The target is the ribonucleotide reductase stimulatory protein.

Target sequence: MQLVYFSGTGVTKRIAWRFDGRSLKEYDGGEYVLLFPSYGAPGQGLIPQPVQRFLEKHSGNLRAVAGVGNVTFGPDFCRGAEQVARHYNVPLLAAIDVHAQRHELDKIKRFLEGEKVESILPGA

Starting minibinder sequence: SLREEFEALRREMYRIFAELKKLDPDDPEAIRKRQRLYNISMRLLRILERLPEEDRARAERLLDQAEIAMRGYVAKARAAQAARQ

This is the structural model for those sequences.
């Protein structure tokens, strides 16, 4: 299974490259995990417009989501990824701080390899 | 020095964090404090990349500790918001 990513600042791109990830523009079909940052100031957890447009066209093959953010966003940390996971009824695999930790990346790796990984969505 | 700047910013981060924990997460002051913490976190990451190798492991451990504490705050703030619904 492939990883598809969006990156505005390069942090998400560097994480995605660990998994041979493809950008939104490079996606050519097939089942995928979506990795993207939540945008906006602290107090907002926005879904980037390119991600919204991509999902409008390609949600059928979406199998899971992972978010990138900064924990200083407090309650809005990775809220965009939460929203996508809830809306499309797919697991949220990880909420990754900009200083990505190995155990969070391992959850993505396990899912891409076909293992079941429990969603971290609250209230599931 | 970079080491001194790192420690000064880390102390400031924890001072703001202590104040932040006393506030309702939707308080405009809490939002401003989170914005300040964001700026500090980004400066700390830039310093980490520039630190001499002998200082990096300790600096990374200190940032990991701060992340764990912030994740605790994230969970508590979200629970407080959910309880208001």
């Amino acid at each position: 299974m492939q990883l598809v990513y969006f990156s505005g600042t390069g942090v998400t791109k560097r994480i995605a490259w660990r998994f041979d990830g493809r950008s939104l523009k490079e996606y050519d079909g097939g089942e995928y995990v979506l990795l993207f940052p939540s945008y906006g100031a602290p107090g907002q957890g926005l879904i980037p417009q390119p991600v919204q447009r991509f999902l409008e066209k390609h949600s059928g093959n979406l199998r899971a989501v992972a978010g990138v953010g900064n924990v200083t966003f407090g309650p809005d940390f990775c809220r965009g990824a939460e929203q996508v996971a809830r809306h499309y009824n797919v697991p949220l695999l990880a909420a990754i701080d900009v200083h990505a930790q190995r155990h969070e990346l391992d959850k993505i790796k396990r899912f891409l390899e076909g293992e079941k990984v429990e969603s971290i969505l609250p209230g599931a | 020095s970079l080491r001194e700047e790192f420690e000064a910013l880390r102390r400031e981060m924890y001072r703001i964090f202590a104040e932040l924990k006393k506030l309702d997460p939707d308080d405009p002051e809490a939002i401003r404090k989170r914005q300040r913490l964001y700026n500090i976190s980004m400066r700390l990451l830039r310093i980490l990349e520039r630190l001499p190798e002998e200082d990096r492991a300790r600096a990374e451990r200190l940032l990991d500790q701060a992340e764990i504490a912030m994740r605790g705050y994230v969970a508590k703030a979200r629970a407080a918001q959910a309880a208001r619904q």

All structures and outcomes here are computed predictions, not laboratory measurements.

## Round 1: R34L

Does R34L cost us anything in binding to the target? Yes, a great deal of predicted binding is lost. In the parent, the best design so far, R34 on helix 2 rests against the target's T72 and P75. With leucine the binder cannot be placed reliably, perhaps because this spot needs arginine's reach or charge.

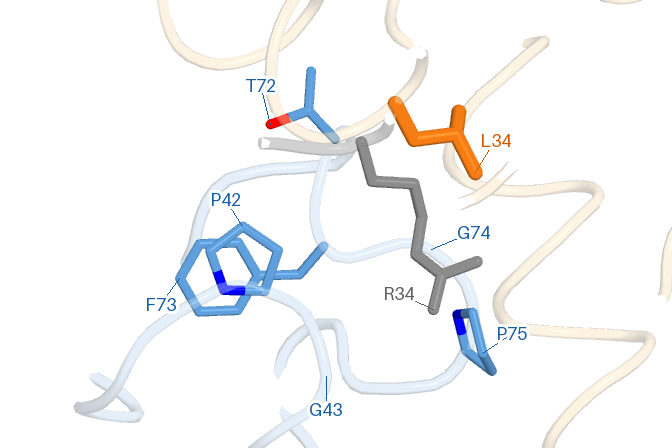
R34L overlaid near target P42, T72 and P75, with the old side chain gray, the new one orange and target residues blue. Throughout, dashed lines are the polar contacts of just the one model drawn; some don't hold up in repeat predictions, and the text doesn't count them.

## Round 2: R3M

Is R3M harmful or helpful? Helpful, apparently: predicted binding improves, and this becomes the parent. Neither residue at this helix 1 position touches the target steadily. Elsewhere, binder E67 loses a like-charge encounter with target E104, while binder R71 loses its salt bridge to it. These mixed changes leave the gain unexplained.

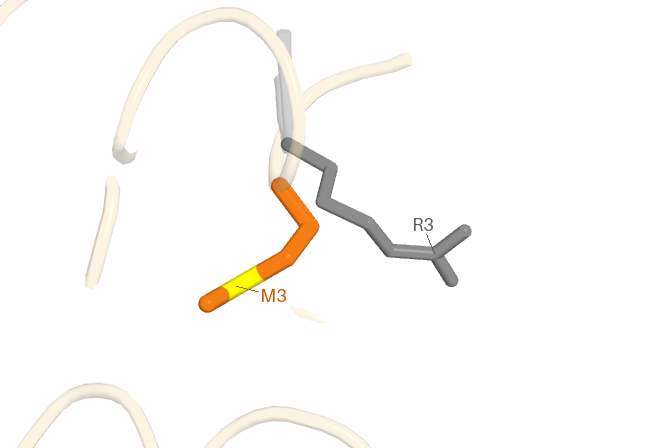
R3M, with no target residue near enough to draw.

## Round 3: L37E + E67D + R78E

How does L37E + E67D + R78E change affinity for the target? It probably lowers it, so the parent stays. Originally L37 touches target T72, E67 hydrogen-bonds to target Q101, and R78 holds the target loop around P75. The binder now docks differently, its new acids pairing with target R14, K13 and R18, respectively. The added negative charge may favor that basic patch.

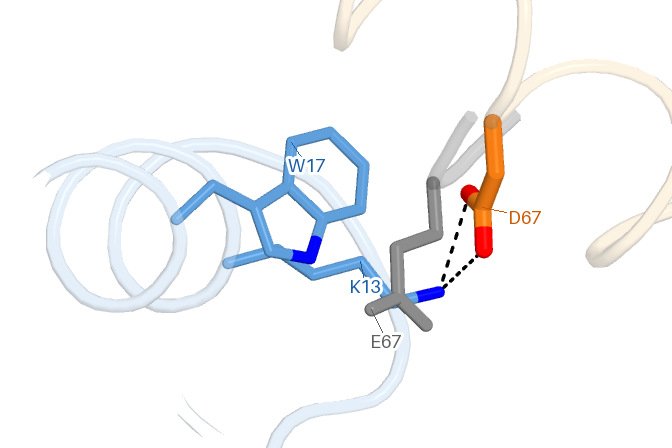
E67D overlaid beside target K13 and W17.

## Round 4: M70H

True or false: M70H would boost the binder's affinity for the target. False; predicted affinity falls sharply. M70, on helix 3, lies against target V71 and T72, and the histidine variant has no dependable binding mode. In this parent, a rigid polar ring may fit less well than a flexible nonpolar chain.

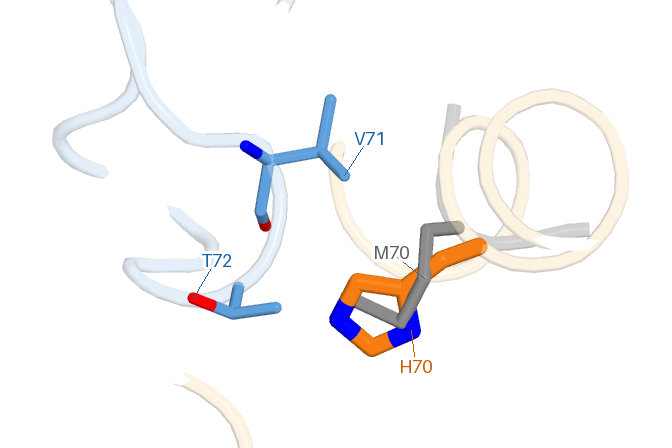
M70H next to target V71 and T72.

## Round 5: Y73Q

Does Y73Q cost us any binding? Yes, the predicted loss is large. The binder's Y73, on helix 3, covers target G74, where the lack of a side chain can let a ring approach the backbone. Glutamine offers no comparable flat surface, which may be why no convincing complex emerges.

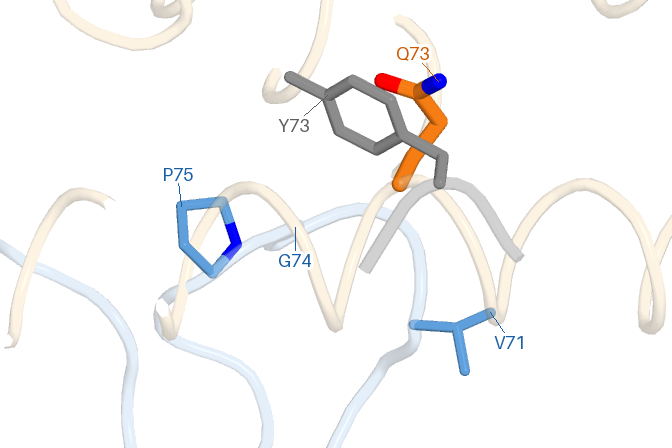
Y73Q overlaid near target V71, G74 and P75.

## Round 6: R78L

Is R78L harmful or helpful? Very harmful, the prediction suggests. On helix 3, R78 leans on target P75 and hydrogen-bonds to the backbone of P75 and F77, despite sitting near the target's positive R79. Leucine's side chain cannot make those bonds, a plausible reason the docking becomes uncertain.

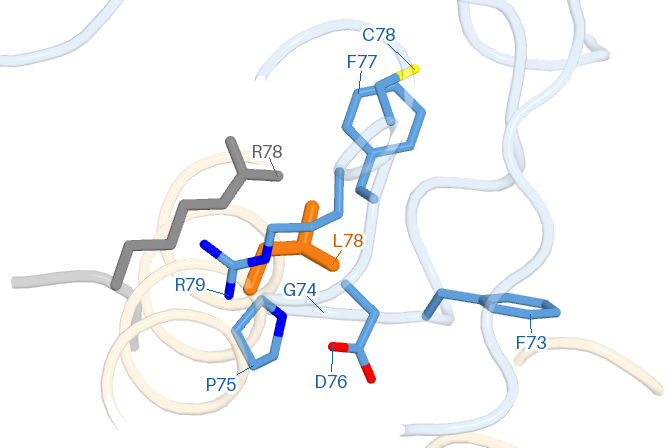
R78L overlaid near target P75, F77 and R79.

## Round 7: S41E

How does S41E change affinity? It probably lowers it greatly. The binder's S41, on helix 2, hydrogen-bonds to target N70, whereas the glutamate variant finds no trustworthy placement. A negative charge near target D97 may be the difficulty.

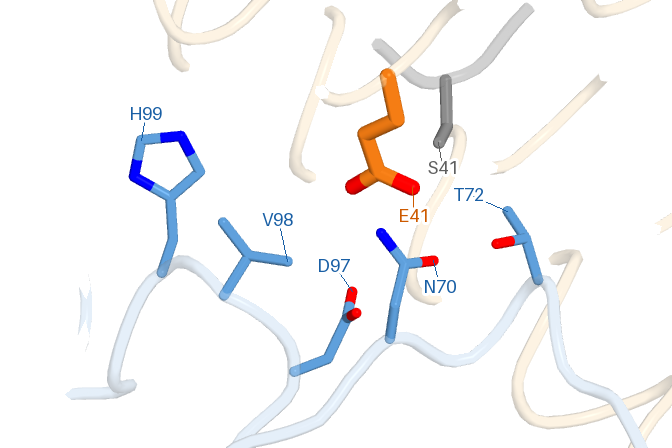
S41E among target N70, T72 and D97.

## Round 8: E67Y

True or false: E67Y would boost affinity. False; modelled affinity drops steeply. Tyrosine keeps this helix 3 position against target V71, D97 and Q101, removes the like charge beside D97, and trades a hydrogen bond with Q101 for one with the target's A95 backbone. Binder R71 even regains its salt bridge to target E104. The contacts do not account for such a loss.

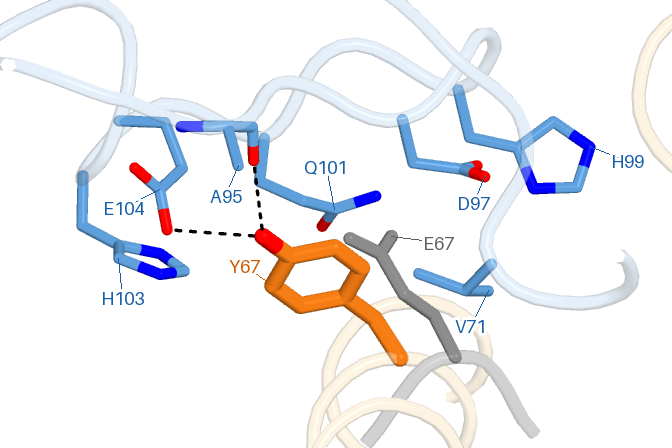
E67Y among target V71, A95, D97 and Q101.

## Round 9: S41Q + E67H + V74D

Does S41Q + E67H + V74D cost us anything? Yes, much of the predicted binding, and the binder's position becomes unclear. In the parent, S41 and E67 hydrogen-bond to target N70 and Q101, while V74 sits against target G74 and F77. Burying aspartate beside that phenylalanine could be costly, but the substitutions cannot be judged separately.

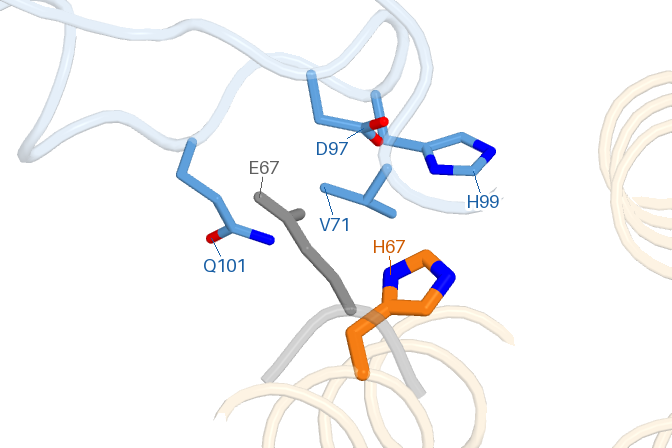
E67H overlaid near target V71, D97 and Q101.

## Round 10: V74T

Is V74T harmful or helpful? Harmful, apparently, with weaker predicted binding. Threonine, similar in size to valine, stays against target G74 and adds a hydrogen bond to its backbone, but loses touch with target F77. Nonpolar contact seems worth more at this helix 3 position than the new bond.

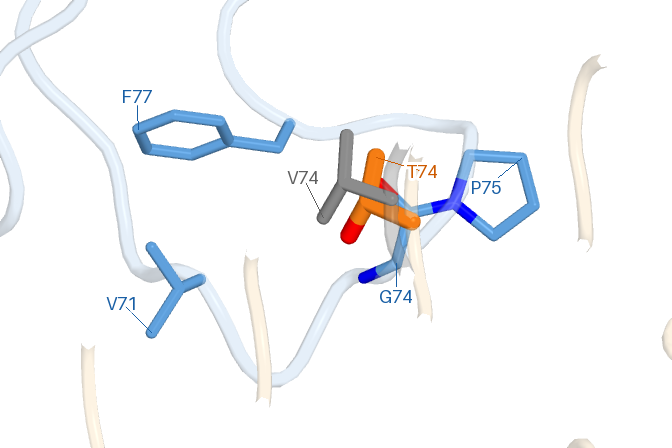
V74T beside target G74 and F77.

## Round 11: Y73F

How does Y73F change affinity? It probably lowers it a lot. Phenylalanine retains the ring that covers target G74 in the parent, yet no reliable complex results. Together with Y73Q, this suggests that both ring and hydroxyl matter, although the contacts reveal no partner for the hydroxyl.

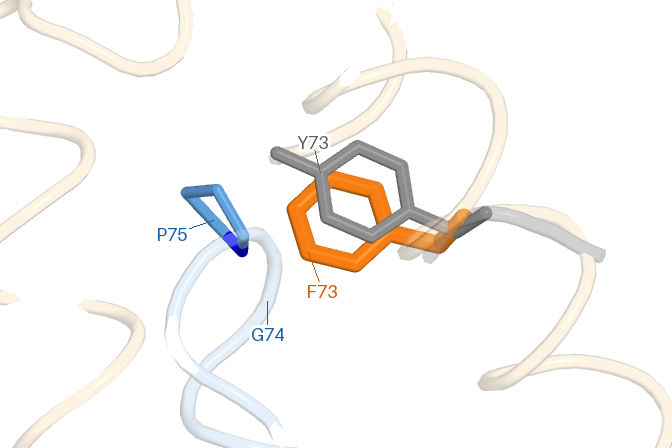
Y73F beside target G74 and P75.

## Round 12: L37F + R71K + V74I

True or false: L37F + R71K + V74I would boost affinity. False; expected affinity plunges, and docking is unresolved. The parent's L37 meets target T72, and its V74 meets G74 and F77. Its R71 lies on target V71 and F77 while bonding to the A95 backbone. Lysine may not reproduce that arrangement, or the larger residues may crowd it; no single cause is isolated.

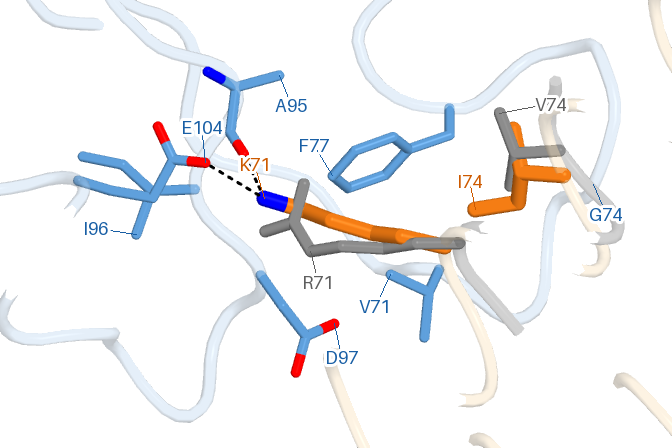
R71K and V74I near target V71, F77, A95 and E104.

## Round 13: S41Y + E67D + V74I

Does S41Y + E67D + V74I cost us any binding? No, it gains predicted binding and becomes the parent. Binder Y41 gives up serine's bond to target N70, instead lying against V71, T72 and D97 and hydrogen-bonding to D97. Binder I74 adds target V71 to valine's contacts. The shorter D67 withdraws from target V71 and loses the hydrogen bond to Q101, still sitting near the like-charged D97.

Elsewhere, binder E60 gains a hydrogen bond to target H99, binder R71 recovers its bridge to target E104, and binder R34 leaves target T72. Fuller packing around target V71 may explain the gain, though the credit belongs to the combination.

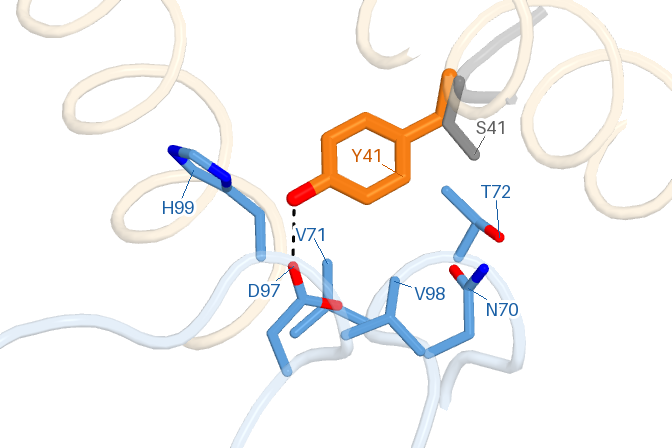
S41Y among target N70, V71, T72 and D97.

## Round 14: I16V + D64T + M70H

Is I16V + D64T + M70H harmful or helpful? Helpful, apparently: computed binding improves, and all three carry forward. Position 16, on helix 1, has no steady target contact before or after. Binder T64 preserves aspartate's hydrogen bond to target Q101, and H70 preserves methionine's contacts with target V71 and T72. These unchanged partners do not explain the gain. M70H alone fared very poorly in round 4, so its effect seems to depend on the surrounding sequence.

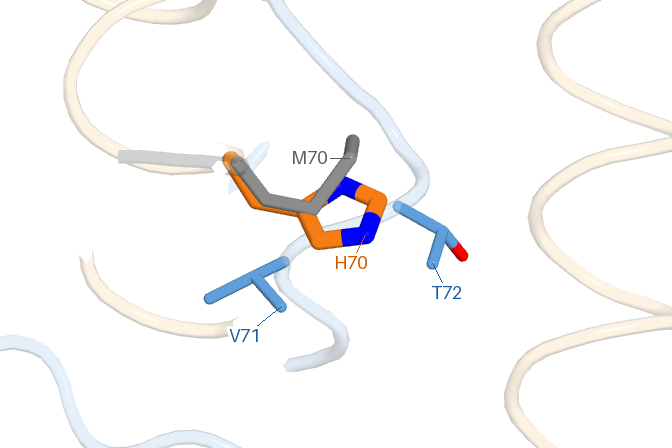
M70H alongside target V71 and T72.

## Round 15: L48H

How does L48H change affinity? It probably lowers it severely. The binder's L48, on helix 2, only grazes target H99, yet histidine leaves the docking in doubt. So light a contact explains little; leucine might instead help hold the binder's helices together.

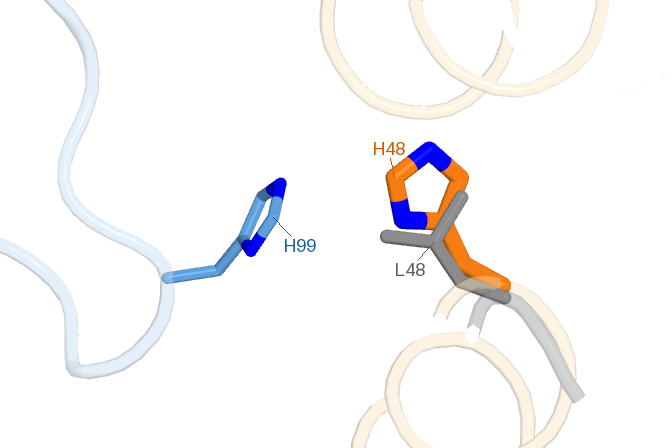
L48H overlaid near target H99.

## Round 16: T64S + H70Y + R78E

True or false: T64S + H70Y + R78E would boost affinity. False; predicted affinity collapses, with no credible binding mode. The parent's T64 bonds to target Q101, and its H70 touches target V71 and T72. Its R78 now adds a salt bridge with target E82 to its backbone bonds. Glutamate cannot donate those bonds and could repel E82, though the other substitutions may contribute.

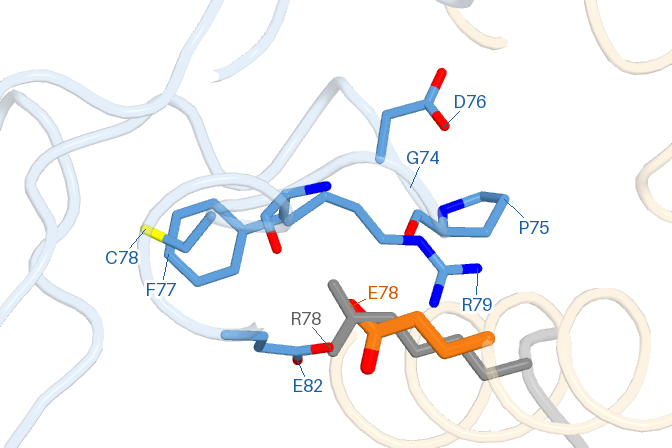
R78E overlaid near target P75, F77, R79 and E82.

## Round 17: D67Q + I74M + R78Y

Does D67Q + I74M + R78Y cost us anything? Yes, predicted binding suffers heavily and the parent stays. The binder shifts: Q67 leaves the vicinity of target D97 to bond with N70 and touch V98, while M74 trades target V71, G74 and F77 for T72. Binder Y78 touches target G74 and P75 and bonds to the G74 backbone, but arginine's backbone bonds and salt bridge are gone. The new contacts seem to be poor replacements.

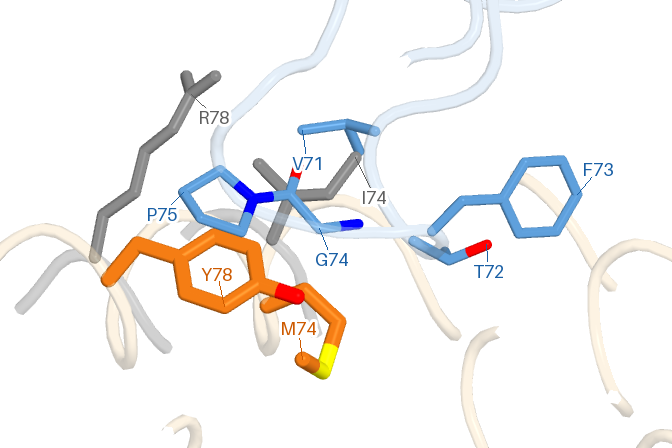
R78Y and I74M overlaid near target T72, G74 and P75.

## What the target wants

The best design comes from round 14 and carries R3M + I16V + S41Y + D64T + E67D + M70H + V74I. It is predicted to bind far better than the start, with a confidently modelled interface.

Final sequence: SLMEEFEALRREMYRVFAELKKLDPDDPEAIRKRQRLYNIYMRLLRILERLPEEDRARAERLLTQADIAHRGYIAKARAAQAARQ

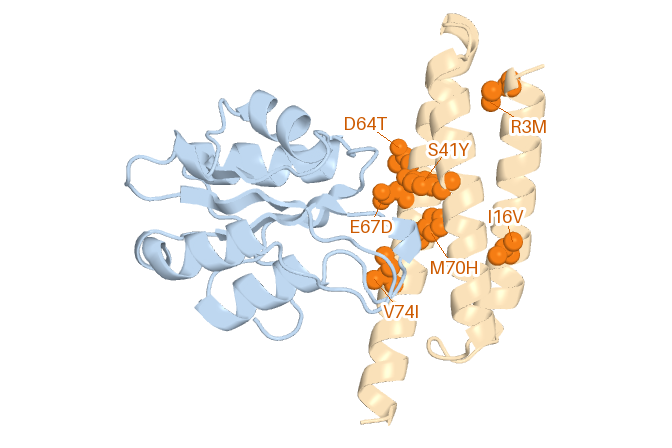
The final complex, with the target pale blue, the binder pale orange and side chains that differ from the start as orange spheres.

The predictions favor helices 2 and 3 enclosing the target's N70 to F77 stretch. On the binder, they favor arginine at 34, tyrosine with its hydroxyl at 73, a branched nonpolar residue at 74, and leucine at 48. Arginines at 71 and 78 combine packing, backbone hydrogen bonds and salt bridges to target E104 and E82. Binder Y41 reaches target D97, while E60 and T64 supply polar partners for target H99 and Q101.

The predictions disfavor replacing R78, polar residues at binder position 74, glutamate at 41 and tyrosine at 67. Y41, D67, H70 and I74 are supported only in combination, so they are best kept with the substitutions that accompany them.